Variants of a minibinder against a bacterial DUF1905 domain-containing protein

The target was a bacterial DUF1905 domain-containing protein, possibly represented by a single domain.

Target sequence: MDAFEIKLKGKVWLYTGGKSSWHFVMLPKGKSRDLRNFFAGMERGFGSLPVEVTIGKTTWRTSIFPDSKEGAYLLPLKAAVRKSEKIEAGDNVSFLLKILV

Starting binder sequence: DEAYRRFLEEQKEGLRAFFEERGVPFDDTLQVLFDLVVRHMELELRGAVREIERNPGAAPAVARRALRDFVEFVAELASSADNGSPNYRAALDQ

Backbone model:
Amino acid sequence: MDAFEIKLKGKVWLYTGGKSSWHFVMLPKGKSRDLRNFFAGMERGFGSLPVEVTIGKTTWRTSIFPDSKEGAYLLPLKAAVRKSEKIEAGDNVSFLLKILV
Amino acid sequence: DEAYRRFLEEQKEGLRAFFEERGVPFDDTLQVLFDLVVRHMELELRGAVREIERNPGAAPAVARRALRDFVEFVAELASSADNGSPNYRAALDQ
Repeated sequence: MDAFEIKLKGKVWLYTGGKSSWHFVMLPKGKSRDLRNFFAGMERGFGSLPVEVTIGKTTWRTSIFPDSKEGAYLLPLKAAVRKSEKIEAGDNVSFLLKILV
Repeated sequence: DEAYRRFLEEQKEGLRAFFEERGVPFDDTLQVLFDLVVRHMELELRGAVREIERNPGAAPAVARRALRDFVEFVAELASSADNGSPNYRAALDQ
């Protein structure tokens, strides 16, 4: 299997620390559990998974990272993607996630 | 919990040394990234400590693996920061 694709929705939230900030989308907990179980043993460091993500007309590669406390994966949204797709914290976004294992 | 705190401090010092040797000072941004990793990966990090407790001879190997993962995670998150960050990715290429 060259790729696993799933269409997801999530709310964008802002994490602020010091002089820096990040934007994340938390994947649904149920879907996160499914991904964790399906890809057990194929993860990169700290349980991350390499992904290709499509929102609107923008496609990019990054990783999703497990959050032990929430039981969910987090998807970082870099500034270039947010600028291109006009995404802000609080928005709900739909995205296509392709797992690249 | 004392072993866990000591492990985290060792990892932070390793992260500091890694980037400082490569011309990247340990600043507030790096501290925030370290804290973010710890917050989100607590189970994995506690698992590393348990591995060392079961087999103390594995401590150097476990610590090296964890530090490598910290460095990679920090570089990935830094590239995603809203305000830009020091070029942590370039430091990995040295």

All structures and effects on binding described here were computed, not measured.

1. The change A81Y replaced a binder loop alanine that rested against target W22. Predicted binding was weaker, and the starting design remained the current lead. The variant could not be placed reliably on the target, so its contacts were unknown. The space beside W22 may have been too small for a tyrosine ring.

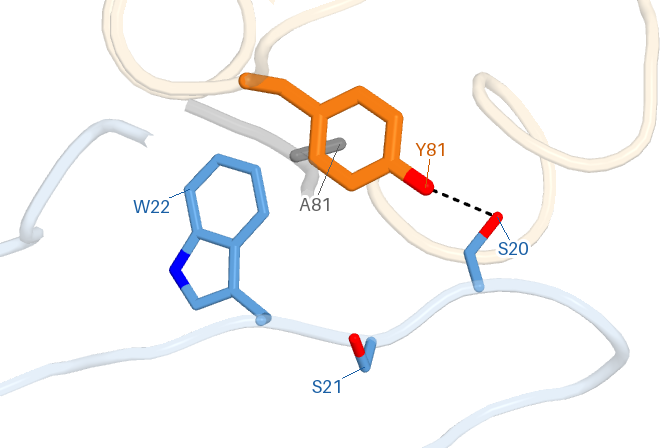
A81Y near target S20, S21 and W22, with the old side chain in gray, the new one in orange and target residues in blue. These views use one predicted model apiece and draw its polar contacts as dashes; the text follows the consensus of the predictions, so the two can differ.

2. In binder helix 3, L77P replaced a leucine that touched target F24 and hydrogen-bonded through its backbone to target W22. The change was predicted to weaken binding greatly and was dropped. Modelling gave no dependable arrangement of the complex. Proline lacks an amide hydrogen and leucine's reach, so it may have both distorted this part of the helix and removed hydrophobic packing.

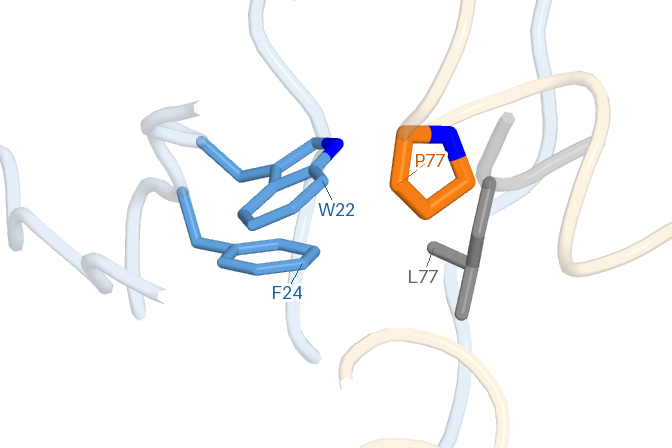
L77P with target W22 and F24.

3. D82P altered a binder loop aspartate that hydrogen-bonded to target S21 and H23, lay against target W22 and formed a salt bridge with target R82. Its backbone also paired with that of S21. The variant had weaker predicted binding, so the aspartate stayed. The binding geometry was uncertain, but proline could supply neither the charge nor the side-chain hydrogen bonds, which probably accounted for the loss.

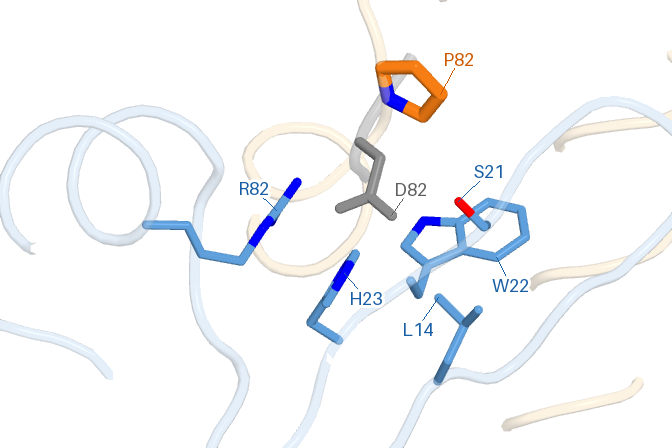
D82P with target L14, S21, W22, H23 and R82.

4. H40L replaced a histidine in binder helix 2 that contacted target D67 and L74 and made backbone hydrogen bonds to target S68. This change was predicted to strengthen binding, and the variant became the current lead. The leucine lay against D67. Binder R39 gained a salt bridge to target D67, binder L36 shifted from target F24 to W22, and binder T29 lost its hydrogen bond to target S20. A more hydrophobic side chain may have suited this site, although the neighbouring adjustments could also have contributed.

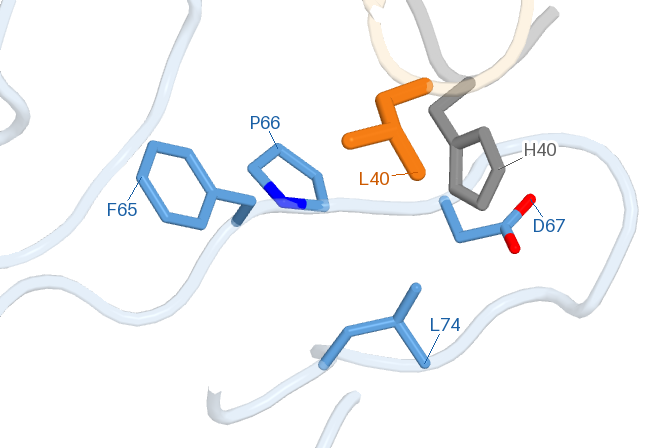
H40L with target F65, P66, D67 and L74.

5. M41R exchanged a methionine in binder helix 2 that sat against target F46 and P66. Predicted binding was stronger, and the change was carried forward. Arginine preserved both contacts while adding hydrogen bonds to the backbones of those residues and to target S68. Its long aliphatic stem probably stood in for methionine, while its guanidinium group engaged polar atoms that methionine had left unused.

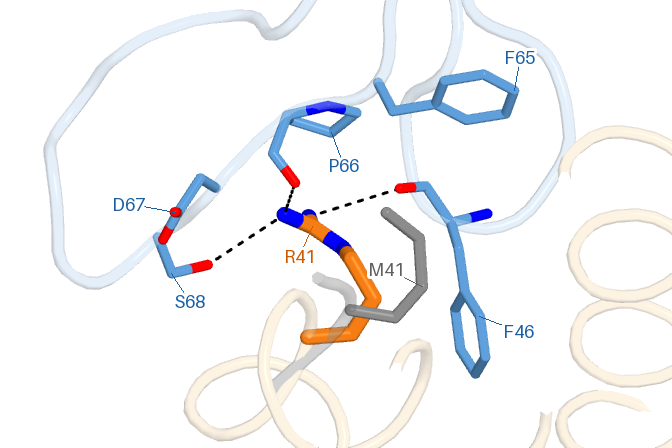
M41R with target F46, F65, P66, D67 and S68.

6. F70A removed an aromatic ring in binder helix 3 that touched target F46. It was predicted to weaken binding, and the current lead was retained. Alanine made no persistent contact with the target. Binder R41 also lost its hold on target P66 and binder L36 its contact with target W22, although binder T29 regained its bond to target S20. The ring likely both covered F46 and supported the surrounding interface.

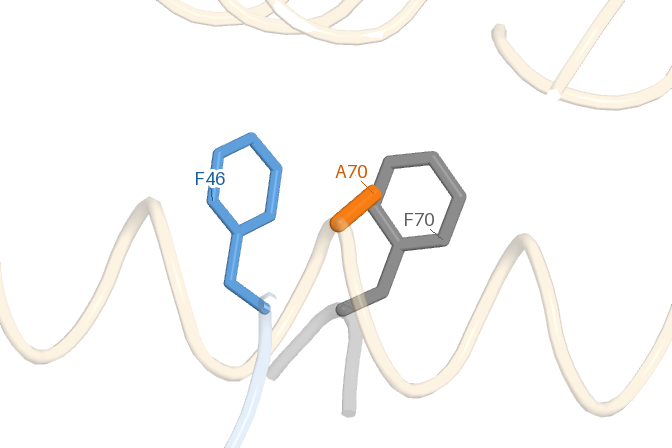
F70A with target F46.

7. L33A shortened a side chain in binder helix 2 that lay against target W22. With stronger predicted binding, this variant became the current lead. Alanine still reached W22, binder T29 and V32 gained interactions with target S20, and binder L36 recovered its contact with target F24. The smaller residue may have let the helix settle more comfortably over the tryptophan.

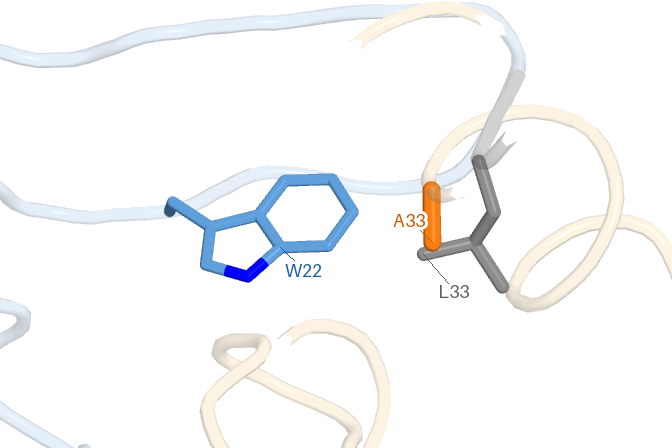
L33A with target W22.

8. V32D/L43P/F73P combined changes in binder helices 2 and 3. In helix 2, V32 had touched target G17, S20 and W22, and L43 had touched target S68. In helix 3, F73 had contacted target F46, S48, F65 and P66. Together the changes were predicted to strengthen binding, and all three entered the current lead. Binder D32 hydrogen-bonded to the backbone of target K19 and S20 and to the S20 side chain, P43 stayed against target S68, and P73 met target G45 and F65. Salt bridges formed between binder D28 and target K19 and between binder E72 and target R44, while some hydrogen bonds elsewhere were lost. The new polar interactions may have outweighed the usual cost of prolines in helices, but no single change could be credited.

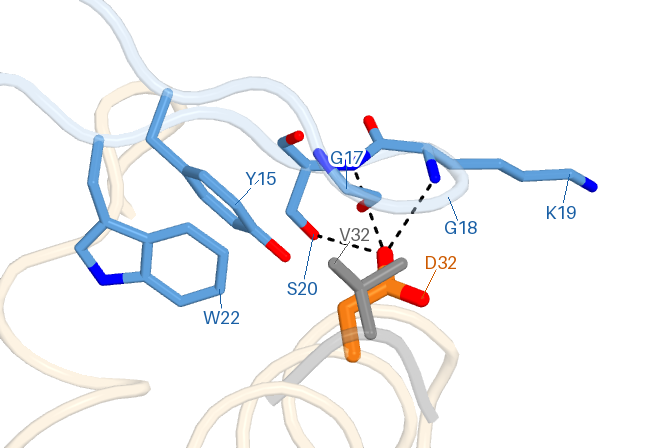
V32D with target Y15, G17, G18, K19, S20 and W22.

9. R39M replaced an arginine in binder helix 2 that by then rested on target Y15. Predicted binding was essentially unchanged, and the arginine was kept. Methionine touched the same tyrosine, suggesting that this contact depended on a long aliphatic chain more than on charge.

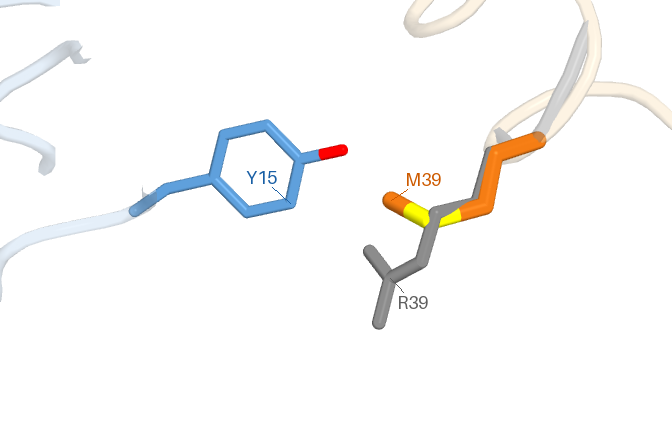
R39M with target Y15.

10. D28N/R41W/F70W altered binder helices 2 and 3. D28 had formed a salt bridge with target K19, R41 had touched target F46 and P66 and hydrogen-bonded to F46 and S68, and F70 had lain against target F46. The combination was predicted to weaken binding and was set aside. Binder N28 touched K19 without the salt bridge, W41 bonded to the target F46 and P66 backbones but not to S68, and W70 remained on F46. Lost polar interactions or crowding by two tryptophans could have been responsible, but the effects were not separable.

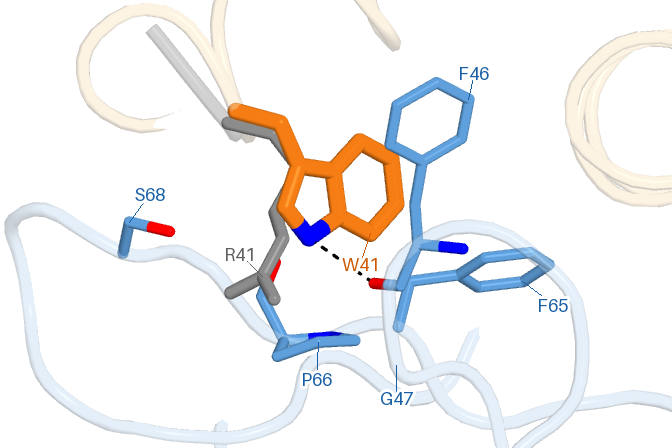
R41W with target F46, G47, F65, P66 and S68.

11. E72H replaced the glutamate in binder helix 3 that formed a salt bridge with target R44. The change had little effect on predicted binding and was not adopted. Histidine stayed against R44 without the charge pairing, which suggested that the salt bridge contributed little, as is common when water competes for charged groups.

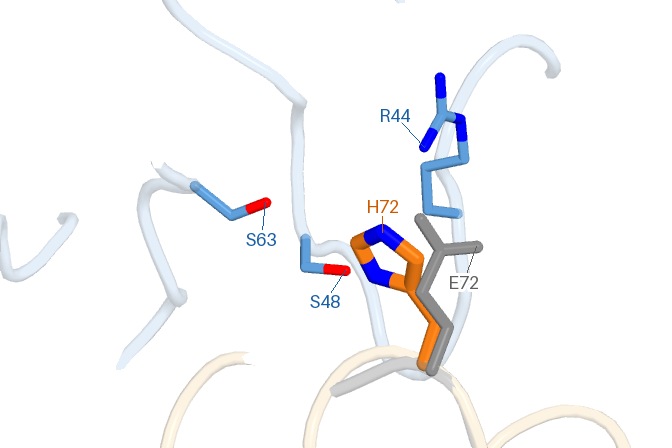
E72H with target R44, S48 and S63.

12. E72D shortened the same binder glutamate, the partner of target R44. Predicted binding stayed about level with that of the current lead, which was retained. Aspartate preserved both the contact and the salt bridge, perhaps because the flexible arginine could accommodate either length.

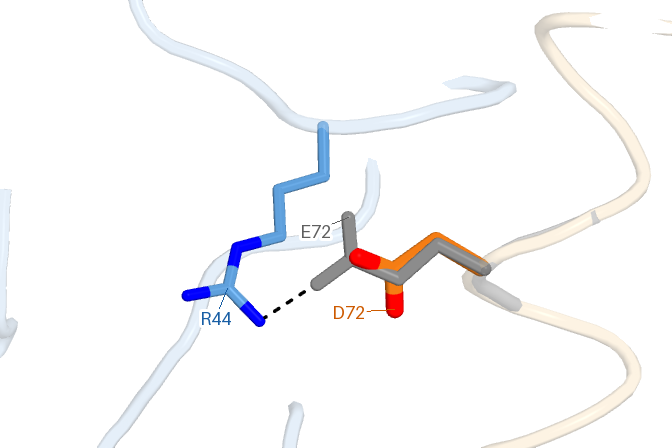
E72D with target R44.

13. L40W enlarged the leucine in binder helix 2 that, in the current lead, touched target D67 and L74 and made backbone hydrogen bonds to target S68. It was predicted neither to strengthen nor to weaken binding appreciably, and leucine was kept. Tryptophan retained those interactions and also reached target F24 and F65, while binder R39 lost contact with target Y15. The site apparently accepted a larger hydrophobic group without rewarding it.

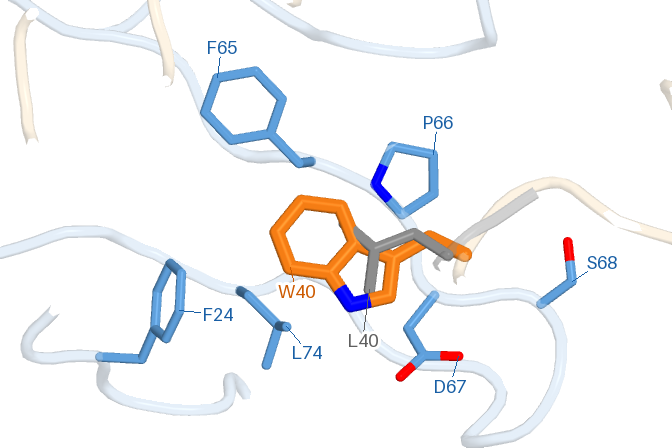
L40W with target F24, F65, P66, D67, S68 and L74.

14. P73D/S79E/S80L lay entirely in binder helix 3. P73 had touched target G45 and F65, S79 had no lasting target contact, and S80 had hydrogen-bonded to target W22 and touched target P76. Predicted binding was similar, so the current lead stood. Binder D73 kept the proline's contacts and bonded to the target F46 backbone, E79 remained unengaged, and L80 lay against target F65 and P76. Binder E76 gained hydrogen bonds to target S63, while binder E72 left target R44 for the G45 backbone. These gains and losses may have cancelled.

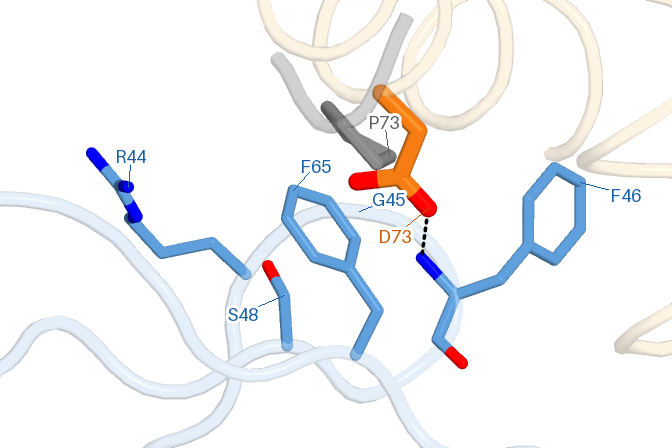
P73D with target R44, G45, F46, S48 and F65.

15. S80Q lengthened the serine in binder helix 3 that hydrogen-bonded to target W22 and touched target P76. The variant showed no clear difference in predicted binding and was not carried forward. Glutamine hydrogen-bonded to target T62 instead and contacted target P76 and K78, probably trading one polar interaction for another of similar value.

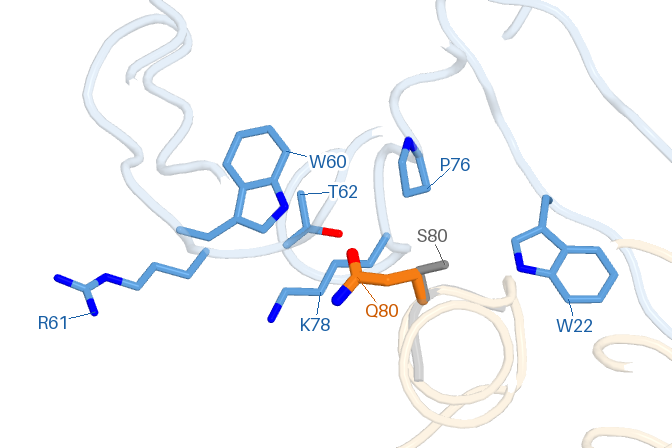
S80Q with target W22, W60, R61, T62, P76 and K78.

16. D32L/E72D/E76R changed three acidic binder residues. D32 in helix 2 had hydrogen-bonded to target K19 and S20, while in helix 3 E72 had paired with target R44 and E76 had touched target F65. Predicted binding was about the same, and none of the changes was kept. Binder L32 lay against target G17, G18, S20 and W22, and binder T29 regained its bond to S20. The salt bridges to target K19 and R44 disappeared, and binder R76, still on F65, brought a like charge near R44. The contacts did not readily explain why these losses were tolerated.

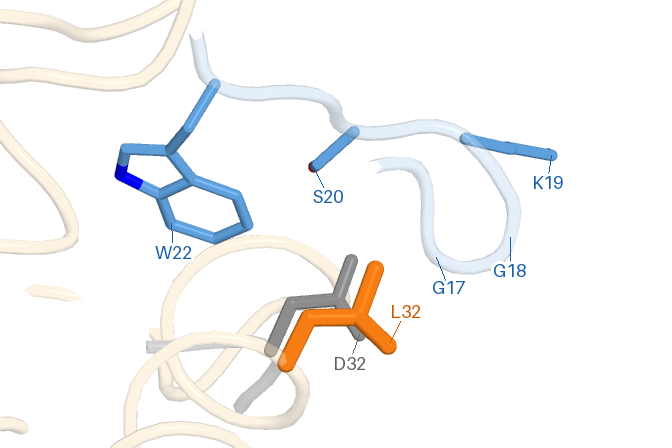
D32L with target G17, G18, K19, S20 and W22.

The best design overall was variant 8, which carried V32D/L33A/H40L/M41R/L43P/F73P. Its predicted binding was far stronger than that of the starting design, and its interface was modelled with confidence.

Final binder sequence: DEAYRRFLEEQKEGLRAFFEERGVPFDDTLQDAFDLVVRLREPELRGAVREIERNPGAAPAVARRALRDFVEPVAELASSADNGSPNYRAALDQ

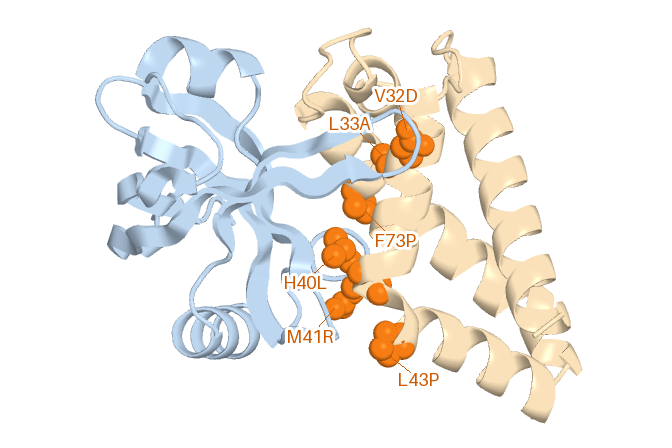
The final complex, with the target in pale blue, the binder in pale orange and side chains that differ from the start as orange spheres.

The predictions favored a binder that covered the target's aromatic residues and hydrogen-bonded to the adjoining backbone. Around target W22 and F24, this meant small side chains at binder positions 33 and 81, leucine at 77, and aspartate at 82 to engage target S21, H23 and R82. Around target F46 and P66 to S68, it meant phenylalanine at binder position 70, arginine at 41, and leucine or tryptophan rather than histidine at 40. Binder D32, P43 and P73 were favored only as a set, while positions 39, 72 and 80 tolerated the alternatives tried. The predictions argued against bulk at binder position 81, removal of the ring at 70, proline at 77 or 82, and the D28N/R41W/F70W combination. Additional contacts alone did not ensure stronger predicted binding.